# A minibinder against a bacterial GatB/YqeY domain-containing protein

The starting design was a 64-residue minibinder that laid two helices across a helical face of its target, a bacterial GatB/YqeY domain-containing protein.

Target sequence: MKAGERERVQALRLVLSELQKAEKEGGADELAVLRRERKRRREAEEAYREAGRAELAAQEAQEAEIIEAYLPQELSDAELEALVEAGVQSTGASSPRDMGRVIKHVMEAAGGRADGKRVSTKVKEALS

Starting design: VPDRMTVAEFVELMRELRALHERRHGPISPAMRIYALLLYRAYMESHGGRKDPEVEREFEDFFQ

Folding the sequences together gives this model.
């Protein structure tokens, strides 16, 4: 069964509500709203492809691509690993108790081009 | 009861987005641009690309 057009309208209402909340809380969360919506669309795409629903999968992929056009380009793994290495050296970090300082440094250097989970995973690997 | 997005629903959501933009007193943010594009795309896909003068006006007015 394809996602109904009524469900699509309701999803758009929820996104607007999230943007309104982000504005009241200072606006810093707008990129997070967009990243979550892209993730939801990519997950739906995969589910539709696995179910043999290629037309619905293509619709989700197209919406994810629209969102991607406005997000900062993601750092490659190599680029992020280089920032993590630089952050470890710059902060003098040597153990997992230093993760918070390194993560903060790397997030600032990445300029929104890597999400926090991805950064923390790489920092944990570097300090292991 | 129609399955597809109505003109009234599109106009409602676009006007709420405009109100949000106006409260910020700044340029249209990337998130707002994306929202407007996704909303317009959803309308057009549900209507087979058929334009509605009010939908066109509301969409264009947002970017003025």
């Amino acid at each position: 069964m394809k996602a109904g057009e009524r469900e699509r309208v309701q999803a758009l209402r929820l996104v607007l509500s999230e943007l309104q909340k982000a504005e009241k809380e200072g606006g810093a969360d707008e990129l997070a709203v967009l990243r979550r919506e892209r993730k939801r669309r990519r997950e739906a795409e995969e589910a539709y492809r696995e179910a043999g629903r290629a037309e619905l999968a293509a619709q989700e992929a197209q919406e994810a691509e629209i969102i991607e056009a406005y997000l900062p380009q993601e750092l490659s793994d190599a680029e992020l690993e280089a920032l993590v290495e630089a952050g470890v050296q710059s902060t003098g970090a040597s153990s997992p108790r230093d993760m918070g300082r390194v993560i903060k440094h790397v997030m600032e250097a990445a300029g929104g081009r890597a999400d926090g989970k991805r950064v923390s995973t790489k920092v944990k690997e570097a300090l292991s | 009861v129609p399955d597809r997005m109505t003109v009234a629903e599109f106009v409602e959501l676009m006007r709420e987005l405009r109100a949000l933009h106006e409260r910020r007193h700044g340029p249209i943010s990337p998130a707002m641009r994306i929202y407007a594009l996704l909303l317009y795309r959803a309308y057009m896909e549900s209507h087979g690309g058929r334009k509605d003068p009010e939908v066109e006006r509301e969409f264009e007015d947002f970017f003025q």

The binder's first helix rested on target Leu16 and Leu19, with salt bridges to target Arg6, Arg13 and Glu30 along its length. Its second helix set Tyr35 among target Leu12, Val15, Leu16 and Leu19, and covered target Ile66, Ile67 and Tyr70 with aliphatic side chains. Every structure and outcome here reflects a computational prediction rather than a laboratory measurement. Each trial was built on, and compared with, the best design so far, called the incumbent.

## Trial 1: R4P+S29A+R33G

R4P+S29A+R33G was strongly disfavored by the calculation, which found no reliable placement for the binder. Binder Arg4 had made backbone hydrogen bonds to target Glu5 and Arg6, Ser29 had bonded to target Glu30, and Arg33 had leaned on target Tyr70. Proline lacks a backbone NH, alanine lacks a hydroxyl and glycine loosens helices, so any of them could have contributed.

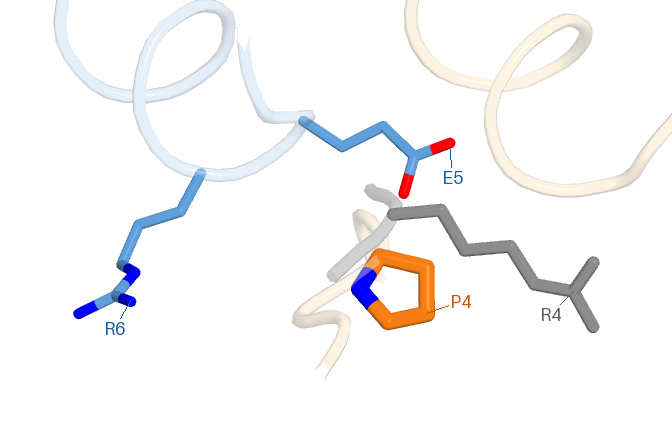
R4P beside target Glu5 and Arg6, with the old side chain gray, the new one orange and target residues blue. Here and below, any dashes link polar atoms that lie close in one sampled model; the text counts only contacts that most of the models share.

## Trial 2: R4H+R33M

R4H+R33M came out behind in the prediction. Binder Met33 preserved the contact with target Tyr70, whereas His4 merely rested against target Glu5. The loss of backbone hydrogen bonding at position 4 was a plausible cost, although neither mutation was tested alone.

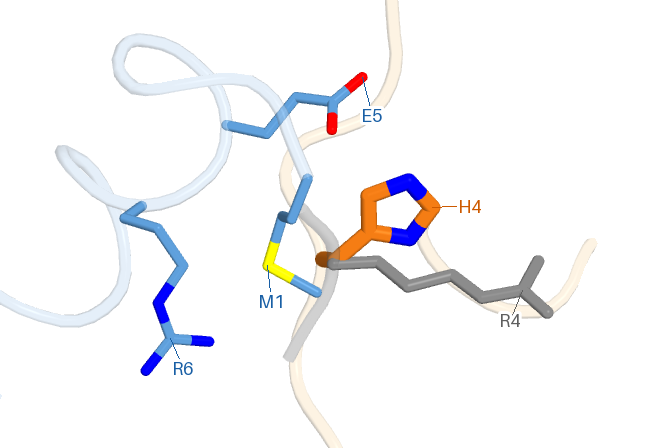
R4H with target Met1, Glu5 and Arg6.

## Trial 3: A31S+L38I

A31S+L38I was predicted to weaken binding greatly, and no credible complex emerged. Binder Ala31 had fitted against target Glu30 and Leu34, and Leu38 against target Glu63, Ile66 and Ile67. A polar hydroxyl at the first site, or branching nearer the backbone at the second, may have spoiled that fit.

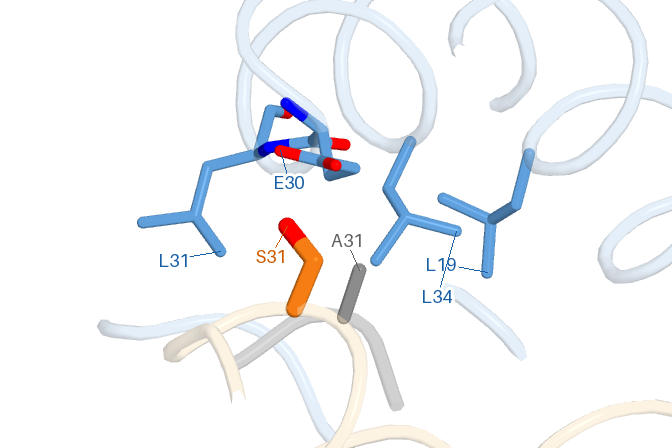
A31S among target Leu19, Glu30, Leu31 and Leu34.

## Trial 4: V1S+L37I

The calculation favored V1S+L37I, which became the incumbent. Binder position 1 had no persistent partner before or after, and Ile37 lay on target Tyr70 as leucine had. Elsewhere, binder Asp3 gained packing against target Arg6. These small differences did not clearly explain the improvement.

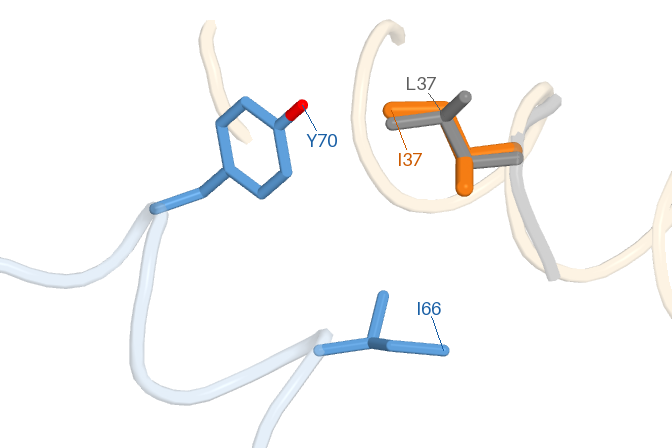
L37I beside target Ile66 and Tyr70.

## Trial 5: S29N

S29N came out about level in the prediction and was not retained. Binder Asn29 only grazed target Glu30, to which serine had hydrogen-bonded. Binder Arg33 also left target Tyr70, while Arg41 lost both its bond to target Gln62 and its proximity to the like-charged target Arg8. The serine's bond appeared dispensable, unless these changes offset one another.

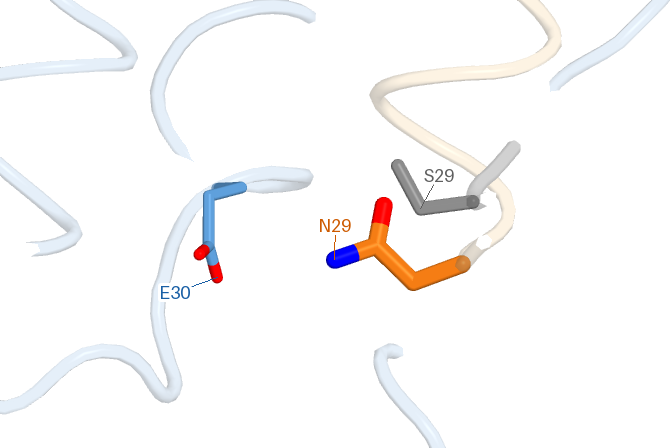
S29N next to target Glu30.

## Trial 6: I37V

I37V left predicted binding essentially unchanged, so isoleucine stayed. The shorter valine gave up target Tyr70 and just brushed target Ile66, suggesting that binder position 37 did not need to reach the ring.

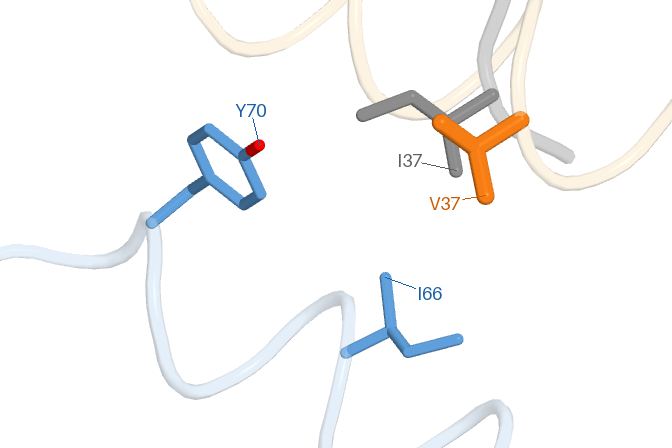
I37V with target Ile66 and Tyr70.

## Trial 7: E12L+R24N

E12L+R24N fell far behind in the prediction, with no dependable binding arrangement. The mutations removed the charges that had paired binder Glu12 with target Arg13 and binder Arg24 with target Glu30. Asparagine was probably also too short to reproduce the arginine's packing against target Glu23.

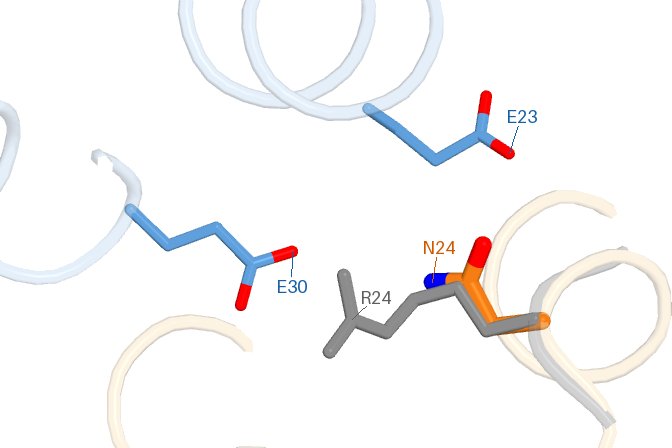
R24N overlaid on the incumbent's pose, near target Glu23 and Glu30.

## Trial 8: I34V+L39H+R41K

The calculation heavily disfavored I34V+L39H+R41K and could not dock it convincingly. Binder Ile34 had nestled among target Leu34, Ile67, Tyr70 and Leu71, while Leu39 had skimmed target Leu12. Binder Arg41 had hydrogen-bonded to target Gln62 and lain along target Ile66. Histidine might have disturbed the binder's own packing, or lysine might have replaced arginine poorly, but the trial separated none of the mutations.

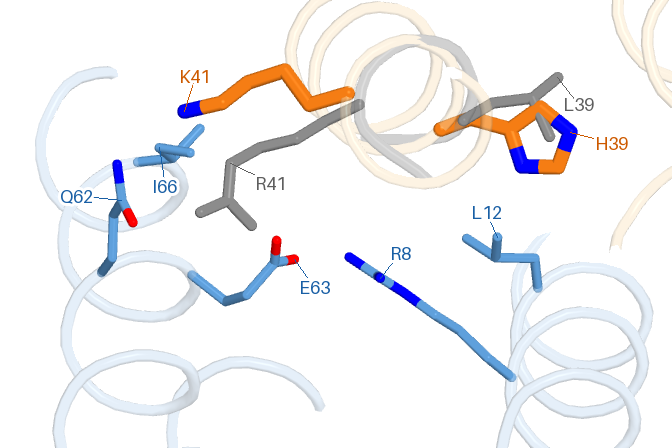
R41K and L39H overlaid on the incumbent's pose, with target Arg8, Leu12, Gln62, Glu63 and Ile66.

## Trial 9: S46Y

S46Y was neither favored nor disfavored by the calculation and was set aside. Binder Ser46 had scarcely reached target Glu5; tyrosine bonded to that residue's backbone and spread over target Glu5, Arg8 and Val9. Binder Leu38 also gained contact with target Glu63. The added contacts thus brought no evident benefit.

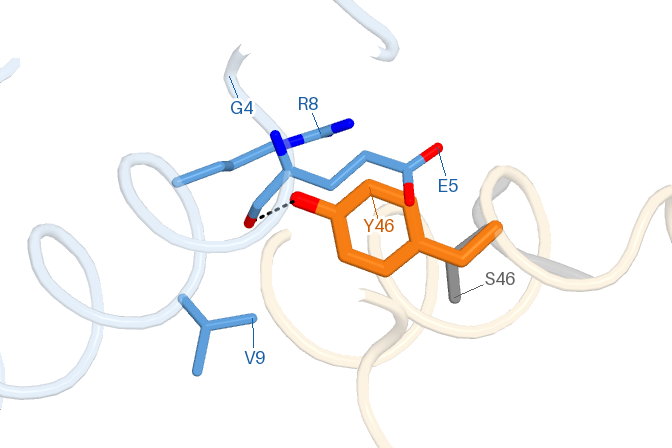
S46Y with target Gly4, Glu5, Arg8 and Val9.

## Trial 10: E12Y

E12Y roughly tied with the incumbent in the prediction and did not replace it. The salt bridge to target Arg13 became a glancing contact, while binder Glu16 gained a hydrogen bond to target Gln20 and Leu38 met target Glu63. Either the bridge contributed little or these gains compensated.

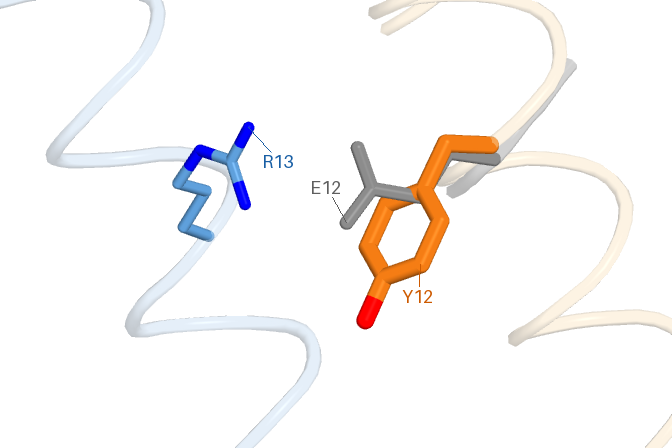
E12Y beside target Arg13.

## Trial 11: E12K+L17V

E12K+L17V made no appreciable difference to predicted binding and was not kept. Binder Lys12 found no stable partner, and Val17 still touched target Leu16. Binder Arg23 lost a salt bridge to target Glu23, while Leu38 and Ser46 gained packing on target Glu63 and Glu5, respectively. Tolerance of charge reversal at position 12 pointed to R24N as the likelier problem in trial 7.

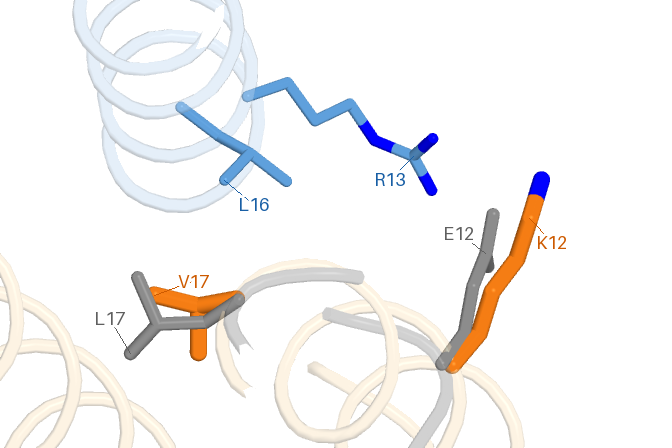
L17V and E12K with target Arg13 and Leu16.

## Trial 12: D3N

The calculation was indifferent to D3N, and the incumbent stood. Binder Asn3 kept the backbone hydrogen bond and packing with target Arg6, neither of which requires a negative charge. New contacts from binder Pro30, Ile37 and Leu38 to target Tyr70, Ile66 and Glu63, respectively, did not tip the balance.

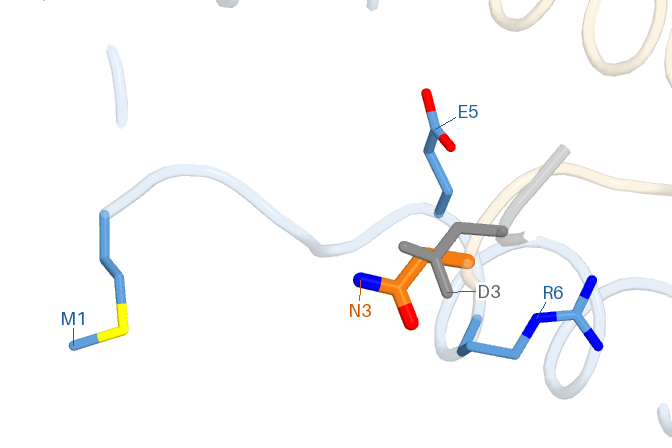
D3N near target Met1, Glu5 and Arg6.

## Trial 13: V11I+S46A+E56D

V11I+S46A+E56D came out about even in the prediction and was not carried forward. Binder positions 11 and 56 made no lasting target contact, and Ala46 touched target Glu5 as lightly as serine had. Such conservative, peripheral changes probably gave the interface little to respond to.

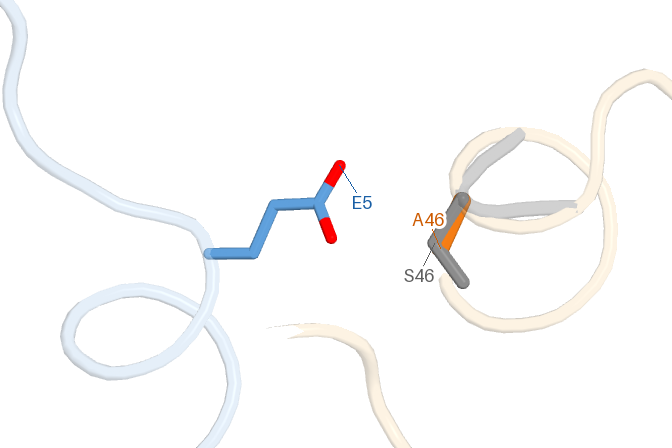
S46A beside target Glu5, with the old binder overlaid on the new pose.

## Trial 14: E12D+L13F+E45K

E12D+L13F+E45K was predicted to weaken binding sharply, leaving the binder's position unresolved. Binder Glu12 and Leu13 had both engaged target Arg13, and Glu45 had formed a salt bridge with target Arg8. Since position 12 had tolerated larger changes, crowding by phenylalanine or repulsion between lysine and target Arg8 seemed the more likely cause.

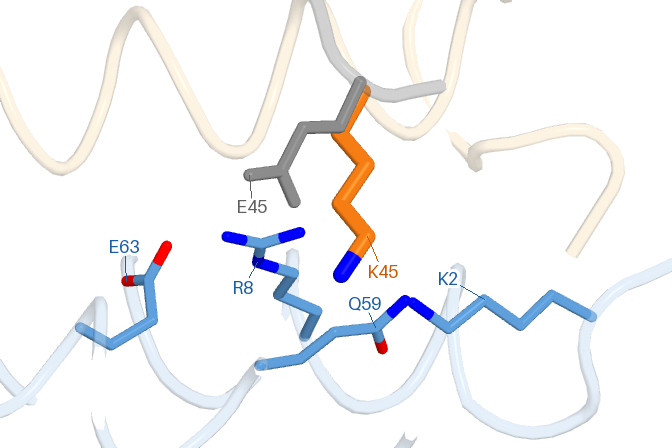
E45K overlaid on the incumbent's pose, with target Lys2, Arg8, Gln59 and Glu63.

## Trial 15: L20V+Y35T

L20V+Y35T was disfavored by the calculation. Binder Val20 reached only target Gln20, giving up target Leu19 and Glu23. Binder Thr35 retained only target Val15, losing the ring's broad hydrophobic contact and its hydroxyl's bond to the backbone of target Leu12. Binder Arg24 also slipped off target Glu23. The smaller side chains probably underfilled the center of the interface, despite extra packing by binder Ile34 and Leu38.

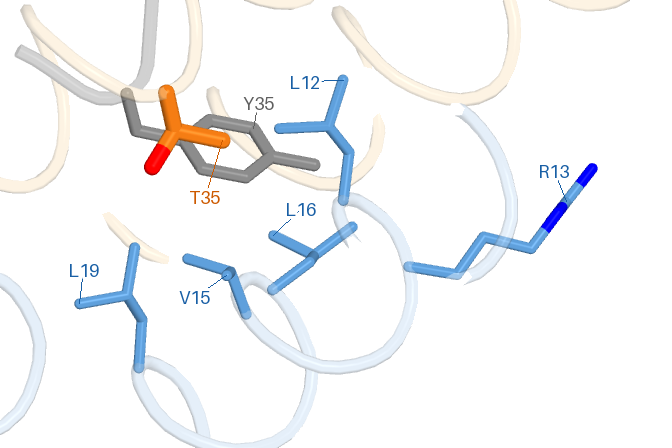
Y35T among target Leu12, Arg13, Val15, Leu16 and Leu19.

## Trial 16: R24L+A31L+R41Y

R24L+A31L+R41Y came out far behind in the prediction and yielded no trustworthy complex. Leucine could not replace binder Arg24's salt bridge to target Glu30, and may have been too bulky where Ala31 had met target Leu34. Tyrosine at binder position 41 also put the bond to target Gln62 at risk. The individual costs remained unknown.

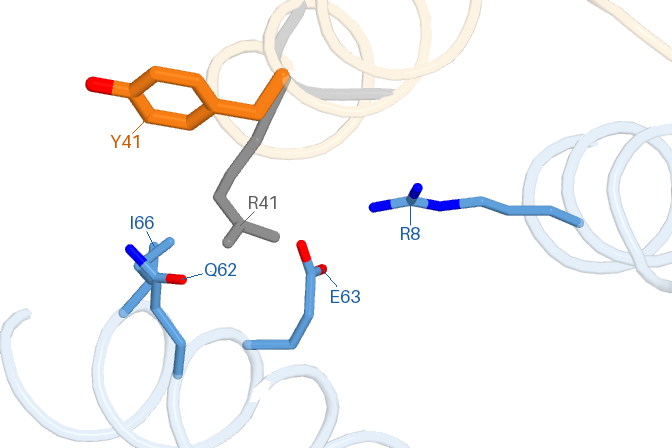
R41Y overlaid on the incumbent's pose, with target Arg8, Gln62, Glu63 and Ile66.

## Trial 17: I34V

I34V was predicted to strengthen binding and joined V1S+L37I in the incumbent. Binder Val34 lost target Leu71 but held target Leu34, Ile67 and Tyr70. Meanwhile, binder Pro30, Ile37 and Leu38 gained contacts with target Tyr70, Ile66 and Glu63, respectively. The smaller residue may have let the helix settle better, although the same gains had not helped in trial 12. The result also suggested that trial 8 had suffered from L39H, R41K or the combination.

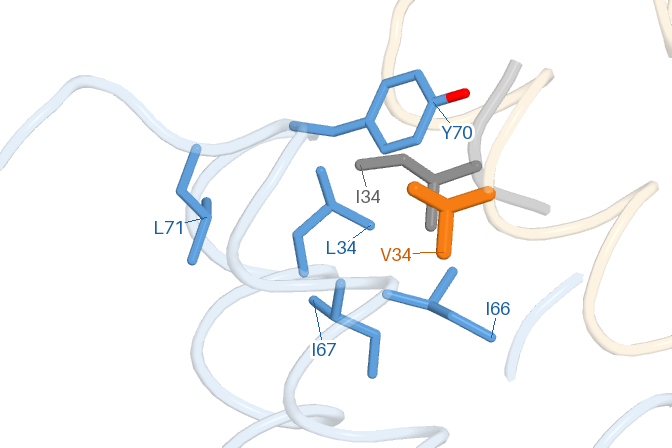
I34V among target Leu34, Ile66, Ile67, Tyr70 and Leu71.

## Trial 18: M32E+E45A+F59Y

M32E+E45A+F59Y came out ahead in the prediction and became the incumbent. Binder Ala45 surrendered the salt bridge to target Arg8 but removed a negative charge near target Glu63. Binder Glu32 introduced a like charge near target Glu30, which methionine had hardly touched, and Arg41 lost packing on target Glu63. Binder position 59 stayed off the interface. Relief of repulsion at position 45 may have helped, but these mixed changes singled out no mutation.

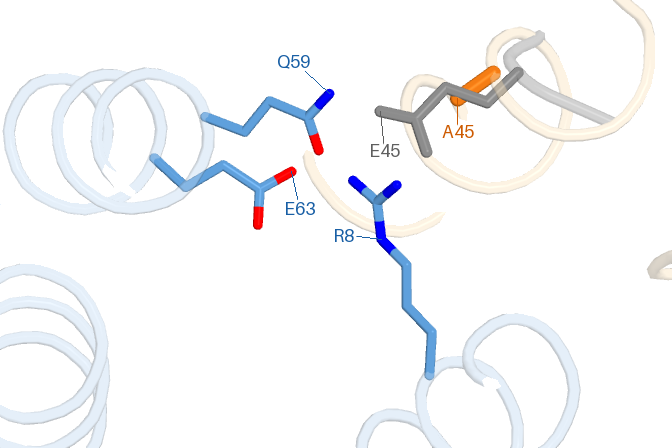
E45A with target Arg8, Gln59 and Glu63.

## The best design: V1S+M32E+I34V+L37I+E45A+F59Y

The best design combined the mutations of trials 4, 17 and 18. It came out far ahead of the start in the prediction, with a confidently modelled interface.

Final design: SPDRMTVAEFVELMRELRALHERRHGPISPAERVYAILLYRAYMASHGGRKDPEVEREYEDFFQ

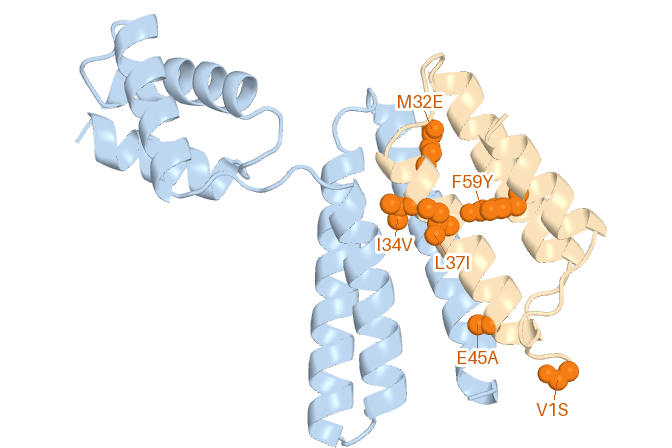
The final complex, with the target pale blue, the binder pale orange and side chains that differ from the start as orange spheres.

## What the target wanted from a binder

The predictions favored a well-filled hydrophobic center, with binder Leu20 and Tyr35 over the patch around target Leu19. Against target Leu34, Ile66, Ile67 and Tyr70, the preferred surface was aliphatic: binder Ala31, Val34, Ile37 and Leu38, with valine ahead of isoleucine at position 34.

Around this center, the favored designs kept binder Arg24 paired with target Glu30, Arg41 along target Ile66, and Arg4's backbone bonded to target Glu5 and Arg6. Binder positions 3, 12, 29 and 46 tolerated substitution, and position 45 needed no salt bridge.

The changes to avoid were inferred only from combined mutations: shrinking binder positions 20 and 35, enlarging 13 or 31, replacing Arg4, Arg24, Leu38, Leu39 or Arg41, putting glycine at 33, and placing lysine at 45 opposite target Arg8.